# Editing a nanobody against a DUF6922 protein

The target is a DUF6922 domain-containing protein from the Microgenomates group.

Target sequence: MIKIPSKLQGILWSVPLNKIDLKVHKSYLTHQILMFGSFDDIKWLFNVYPNNDIKSIFIDKPQKIYTPEGFNFVKNFVLNLKDQNIPPKNYVNVIHSKS

Starting nanobody, numbered sequentially: QVQLVESGGGLVQAGGTLKLSCAASGSISDFASMAWYRQAPGKQRELVASILFTGSTNYADSVKGRFTISKDNAENTLYLRMNSLKPEDTAVYYCKASRYRGGKALDYWGQGTQVTVSS

Structure prediction before any mutation:
Amino acid sequence: MIKIPSKLQGILWSVPLNKIDLKVHKSYLTHQILMFGSFDDIKWLFNVYPNNDIKSIFIDKPQKIYTPEGFNFVKNFVLNLKDQNIPPKNYVNVIHSKS
Amino acid sequence: QVQLVESGGGLVQAGGTLKLSCAASGSISDFASMAWYRQAPGKQRELVASILFTGSTNYADSVKGRFTISKDNAENTLYLRMNSLKPEDTAVYYCKASRYRGGKALDYWGQGTQVTVSS
Repeated sequence: MIKIPSKLQGILWSVPLNKIDLKVHKSYLTHQILMFGSFDDIKWLFNVYPNNDIKSIFIDKPQKIYTPEGFNFVKNFVLNLKDQNIPPKNYVNVIHSKS
Repeated sequence: QVQLVESGGGLVQAGGTLKLSCAASGSISDFASMAWYRQAPGKQRELVASILFTGSTNYADSVKGRFTISKDNAENTLYLRMNSLKPEDTAVYYCKASRYRGGKALDYWGQGTQVTVSS
């Protein structure tokens, strides 16, 4: 049985930890942790789900919660997707300022 | 602030072997990725090899099968084992580490170590 670290409640604000189901909330957990989690939280995510599942959720189920910097880092250095043309408009929730 | 210090460069004959080390001043288990880059005179700095925290590796086509990237989290050290060296591998080799904090990537670079491969 996989225990969800209690510190994750601070970034999983839409669902109480005791009601999280790792199958039902897979997409929610993935996006929240990738954008808002510490690196230890991200390592936990990759211990829970296969790498390809995390990649598939990111690509196929985009969520508009990322900063431009967070999107770029997650895409290129966490998920190793630099060779794929993934437009940021479905991920970045704030228009990147011109300065 | 993280410091990265490369070592193990030097002069070697073609066909030879070198092992580069990159010692980090902090825990490398905190980096999302680490990489080796190189820059030959008059050329742009290019990626040689990278290793992600998942263990996934990537190599430039020019070094595949000859170079191996690895890391030792207990020793906080990144390695590049270079076999079958060619004169074309002559360059300054740089260590790079990328940390992820709060949705931002922070990149750290070493000072570089010279590798010279004589024919």

All structures and binding effects here are computed predictions, not experimental measurements.

## Trial 1

Problem: In the binder, CDR2's L52 contacts target F77 and N80, while CDR3's S98 has no steady partner. Nearby Y100 rests against target I42 and F73 and hydrogen-bonds to L34's backbone. What does L52S+S98G+Y100R do?

Solution: It is predicted to destabilize the complex, and no reliable pose emerges. Losing hydrophobic side chains may be responsible, but the edits cannot be separated.

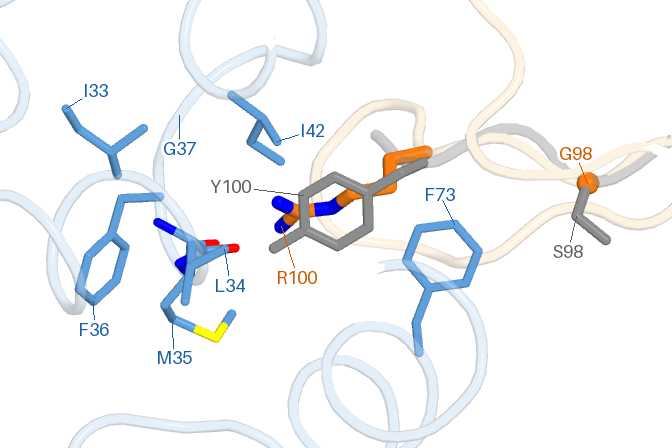
Y100R and S98G, overlaid on the earlier pose near target L34, I42 and F73, with old side chains gray, new ones orange and target residues blue. Dashes in these pictures mark polar contacts in a single prediction; the text goes by what most predictions agree on, which may be fewer bonds.

## Trial 2

Problem: Binder F53, in CDR2, lies against the target's helical residues F39, I42, K43, F46 and V78. How does F53I fare?

Solution: The edit is computed to be unfavorable, leaving the pose uncertain. Isoleucine probably cannot cover this broad, mostly hydrophobic patch as a ring does.

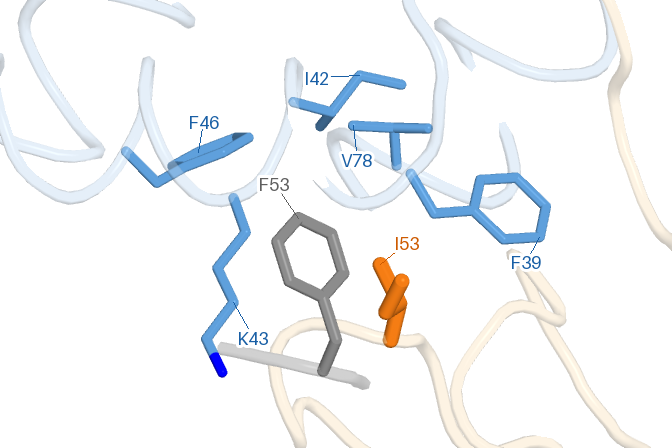
F53I beside target F39, F46 and V78.

## Trial 3

Problem: Leucine branches farther from the backbone. What does F53L do at the same patch?

Solution: It is predicted to destabilize the complex, again without a dependable pose. Hydrophobicity alone seems insufficient here.

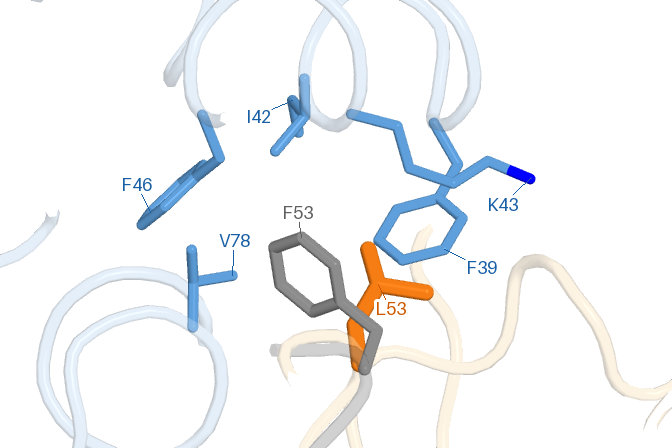
F53L, overlaid on the earlier pose near target F39, F46 and V78.

## Trial 4

Problem: Binder R99, in CDR3, makes no lasting target contact. Does R99T matter?

Solution: The edit is computed to be favorable and is carried forward. T99 only grazes target F39 and F73, and binder F53 loses contact with I42, so the contacts do not explain the gain.

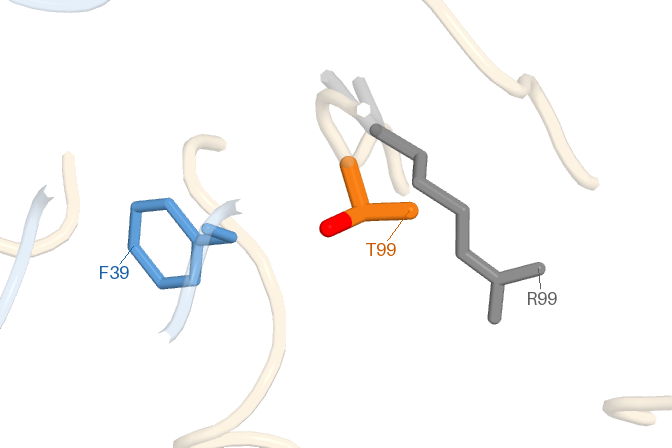
R99T near target F39.

## Trial 5

Problem: With T99 in place, binder F53 contacts target F39, F46 and V78. How does F53I fare now?

Solution: It is predicted to destabilize the complex greatly, and the pose cannot be trusted. The patch still appears to need a ring.

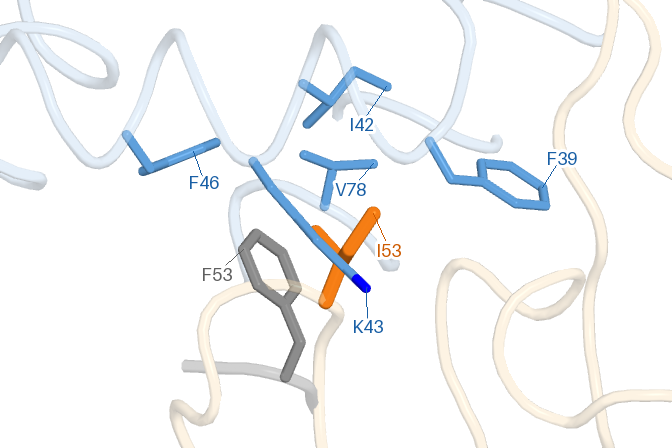
F53I beside target F39, F46 and V78.

## Trial 6

Problem: Binder F31, in CDR1, brushes target F39, L52 meets F77 and N80, and CDR3's G102 bonds backbone to backbone with G37. What follows from F31S+L52S+G102R?

Solution: The combination is computed to be unfavorable and yields no clear pose. Serine may give up useful hydrophobic contact, or arginine may crowd the target's loop.

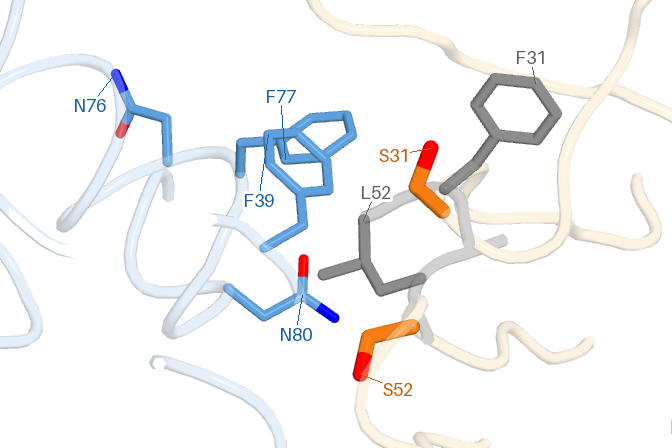
L52S and F31S near target F39, F77 and N80.

## Trial 7

Problem: Binder F53 still sits against target F39, F46 and V78. What does F53W do?

Solution: It is predicted to stabilize the complex and joins the best design so far. W53 keeps those contacts, reaches K43 and hydrogen-bonds to V78's backbone. Elsewhere, binder A105 engages target E69, while binder N58 loses its bond to N80. The larger ring and its NH donor probably suit this patch.

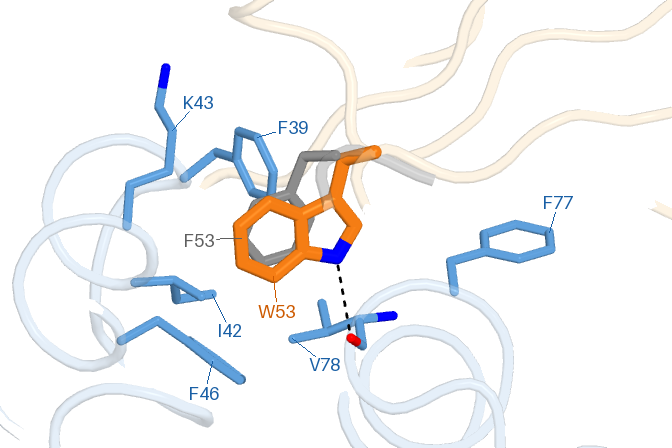
F53W among target F39, K43, F46 and V78.

## Trial 8

Problem: In binder CDR1, A32 contacts target F39 and F73, and S33 contacts F77. CDR2's N58 lies against target K82. What comes of A32V+S33V+N58D?

Solution: The set is predicted to stabilize the complex greatly and is kept. V32 adds target F77 and V78, V33 adds F73, and D58 forms a salt bridge with K82. Binder W53 leaves K43, and A105 loses its packing against E69. Fuller hydrophobic packing and charge pairing could both help, but no edit is isolated.

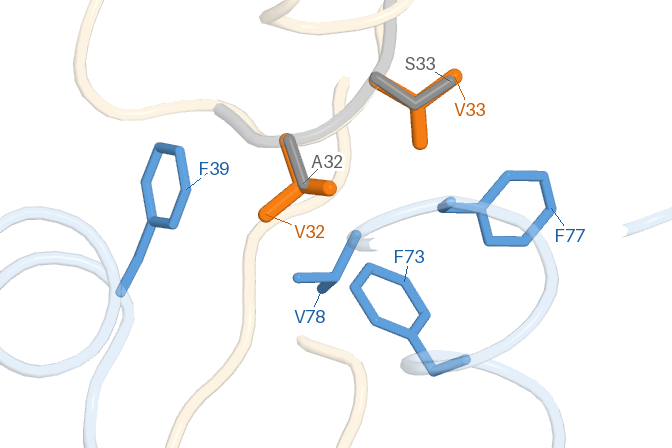
A32V and S33V against target F39, F73, F77 and V78.

## Trial 9

Problem: Binder W53 contacts target F39 and F46 and bonds to V78's backbone. What happens on reverting it with W53F?

Solution: The reversal is computed to be strongly unfavorable. F53 touches target F39, I42, F46 and V78 but cannot donate the hydrogen bond. Binder V32 also loses F77, and S56 its bond to N80. Tryptophan may help seat its neighbors.

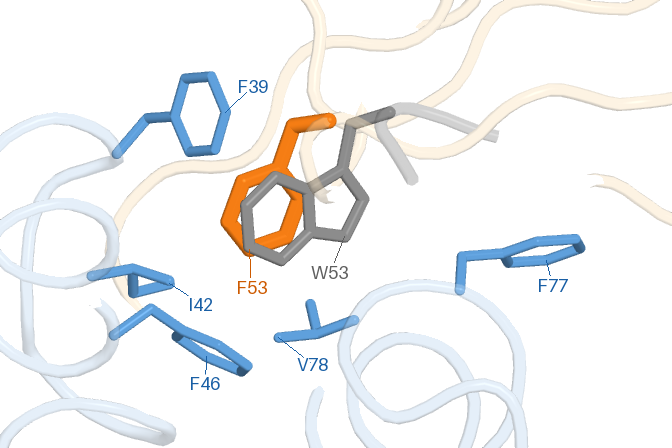
W53F near target F39, I42, F46 and V78.

## Trial 10

Problem: Binder V32 and W53 cover the patch around target F39. Y100 now bonds to the backbones of target L34, M35 and F39 and contacts I42, G70, F73 and V74. How does V32A+W53F+Y100L fare?

Solution: It is predicted to destabilize the complex. A32 loses target F77 and V78, F53 lacks the backbone bond, and L100 retains only F73. Smaller side chains probably underfill the site, although W53F alone could account for the decline.

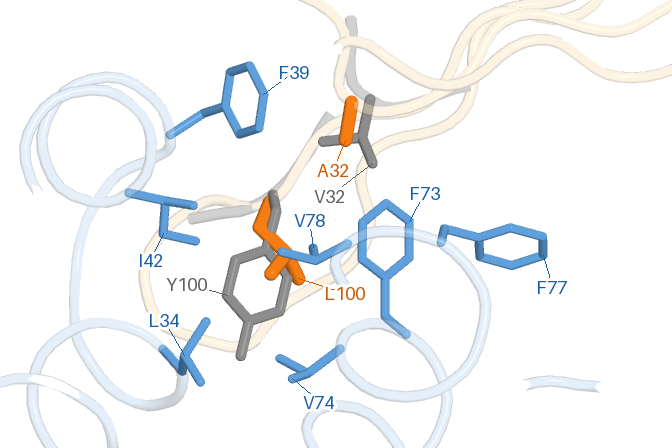
Y100L and V32A near target L34, F39, F73 and F77.

## Trial 11

Problem: Binder F31 skims target F39, L52 contacts F77 and N80, and G102 bonds to G37's backbone. What is the effect of F31Y+L52F+G102A?

Solution: Together they are computed to be highly unfavorable. Y31 and A102 keep the earlier contacts, but binder F52 and S56 both lose target N80. A ring at 52 may fit poorly, though the other edits could contribute.

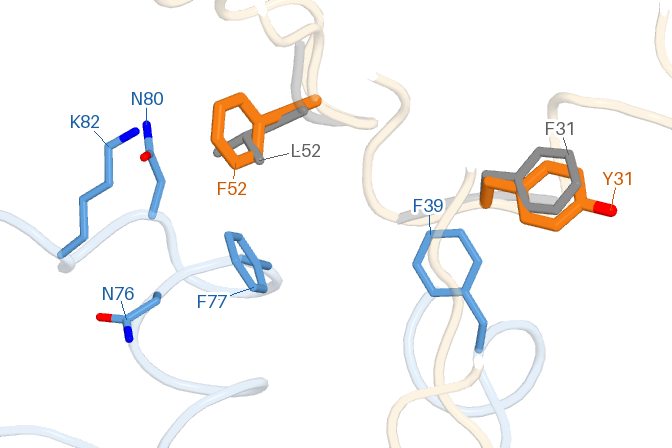
L52F and F31Y near target F39, F77 and N80.

## Trial 12

Problem: Binder L52 meets target F77 and N80, D58 pairs with K82, and CDR3's R101 brushes G37 and S38. What does L52I+D58P+R101N do?

Solution: Predicted stability is about unchanged, so the best design so far stays. I52 keeps leucine's partners, N101 rests against target S38, and binder W53 gains I42. P58 loses K82, suggesting that the salt bridge is dispensable or its loss is offset.

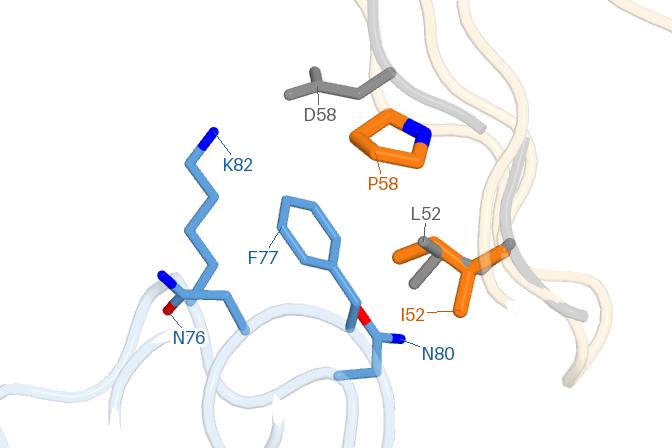
L52I and D58P near target F77, N80 and K82.

## Trial 13

Problem: Binder L106, in CDR3, has no steady target partner. Does L106I change anything?

Solution: The edit is computed to be roughly neutral and is not kept. I106 also stays clear of the target, which probably explains the tolerance.

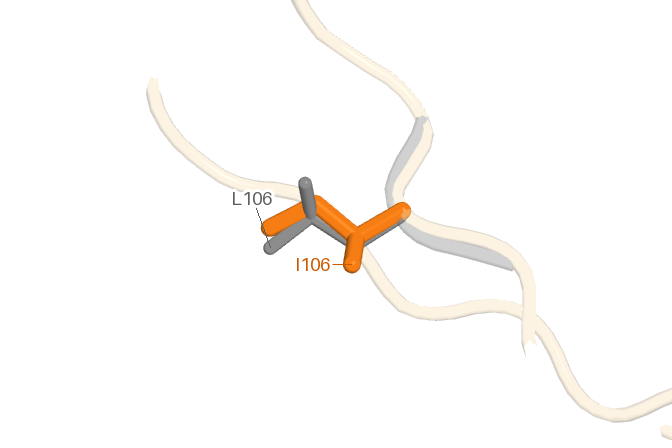
L106I, with no target residue close enough to draw.

## Trial 14

Problem: Binder R101 lightly touches the target loop at G37 and S38. How does R101S fare?

Solution: Little change in stability is predicted, and R101 remains. S101 skims the same loop and F39, while binder W53 gains packing against V78 and Y100 loses its bond to F39. The long, charged side chain seems unnecessary.

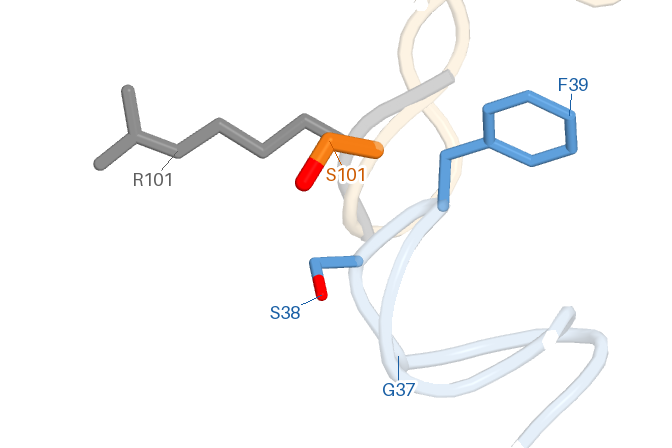
R101S beside target G37, S38 and F39.

## Trial 15

Problem: In binder CDR2, S56 bonds to target N80. In CDR3, G103 bonds to M35's backbone, and A105 bonds through its backbone to E69 and touches F73. What results from S56Y+G103I+A105F?

Solution: A large destabilization of the complex is predicted. Y56 contacts target N80, I103 meets M35 and F36, and F105 meets E69, G70 and F73, but the hydrogen bonds at these positions vanish. Binder Y100 also loses M35, F39 and V74. The added bulk may displace CDR3.

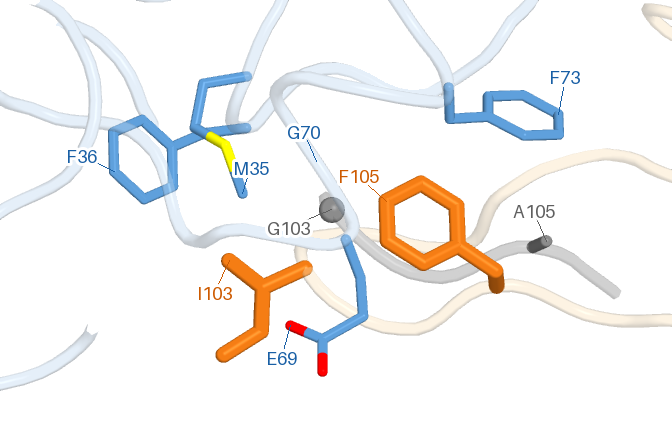
A105F and G103I near target M35, F36, E69 and F73.

## Trial 16

Problem: Binder Y100 links the target backbone at L34, M35 and F39 with I42, G70, F73 and V74. What does Y100D do?

Solution: It is computed to be very unfavorable. D100 keeps only the F39 bond and F73 contact, and binder G102 and A105 lose their bonds to G37 and E69. A short, charged side chain probably can neither fill this hydrophobic site nor brace the loop.

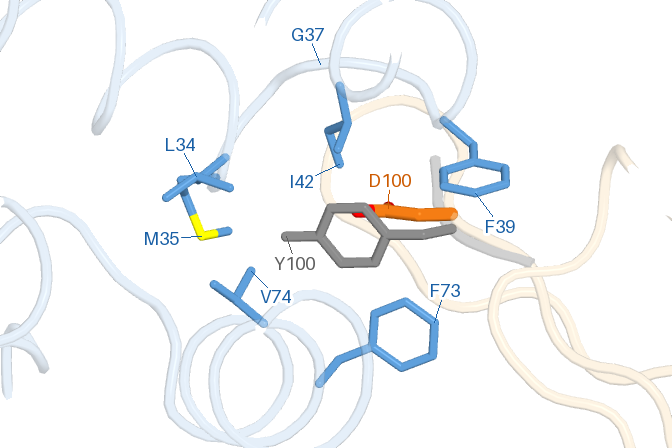
Y100D among target L34, M35, I42 and F73.

## Trial 17

Problem: Binder L52 contacts target F77 and N80, W53 meets F39, F46 and V78, and G103 bonds to M35's backbone. How does L52F+W53I+G103H fare?

Solution: The combination is predicted to destabilize the complex severely, with no reliable pose. Losing the ring at 53 is a plausible cause, though bulk at 52 or 103 may add to it.

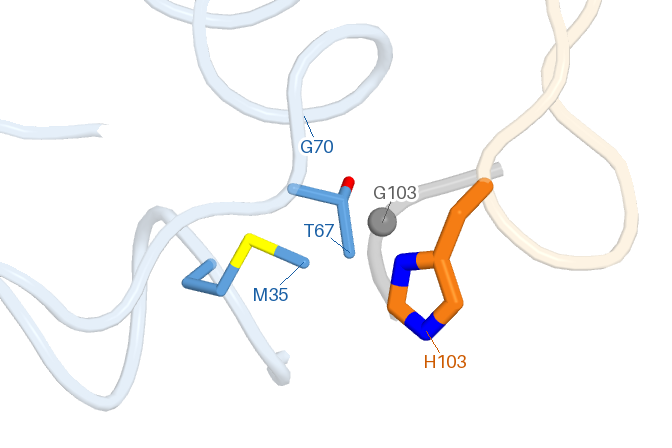
G103H near target M35, T67 and G70.

## The best design overall

The design from trial 8 carries A32V+S33V+F53W+N58D+R99T. It is predicted to form a far more stable complex than the starting nanobody, with a confidently modelled interface.

Final sequence: QVQLVESGGGLVQAGGTLKLSCAASGSISDFVVMAWYRQAPGKQRELVASILWTGSTDYADSVKGRFTISKDNAENTLYLRMNSLKPEDTAVYYCKASTYRGGKALDYWGQGTQVTVSS

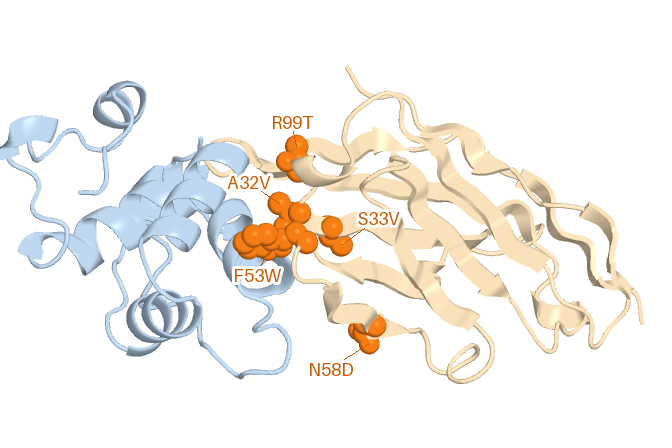
The final complex, with the target pale blue, the binder pale orange and side chains that differ from the start as orange spheres.

## What this target wants

The predictions favor aromatic anchors at binder positions 53 and 100. Tryptophan at 53 covers target F39 and F46 and bonds to V78's backbone. Tyrosine at 100 contacts I42, F73 and V74 while bonding to the backbones of L34 and M35.

Around these anchors, the predictions favor valines at 32 and 33 against target F73 and F77, though these arrived together with D58, whose salt bridge may be optional. Leucine or isoleucine appears to suit 52, and threonine is preferred to arginine at 99. Positions 101 and 106 tolerate the edits tried.

The predictions argue against aliphatic residues at 53 and aspartate at 100. Less certainly, since the evidence comes from combined edits, they discourage serine or phenylalanine at 52 and added bulk at S56, G102, G103 and A105, where small binder residues make hydrogen bonds to the target.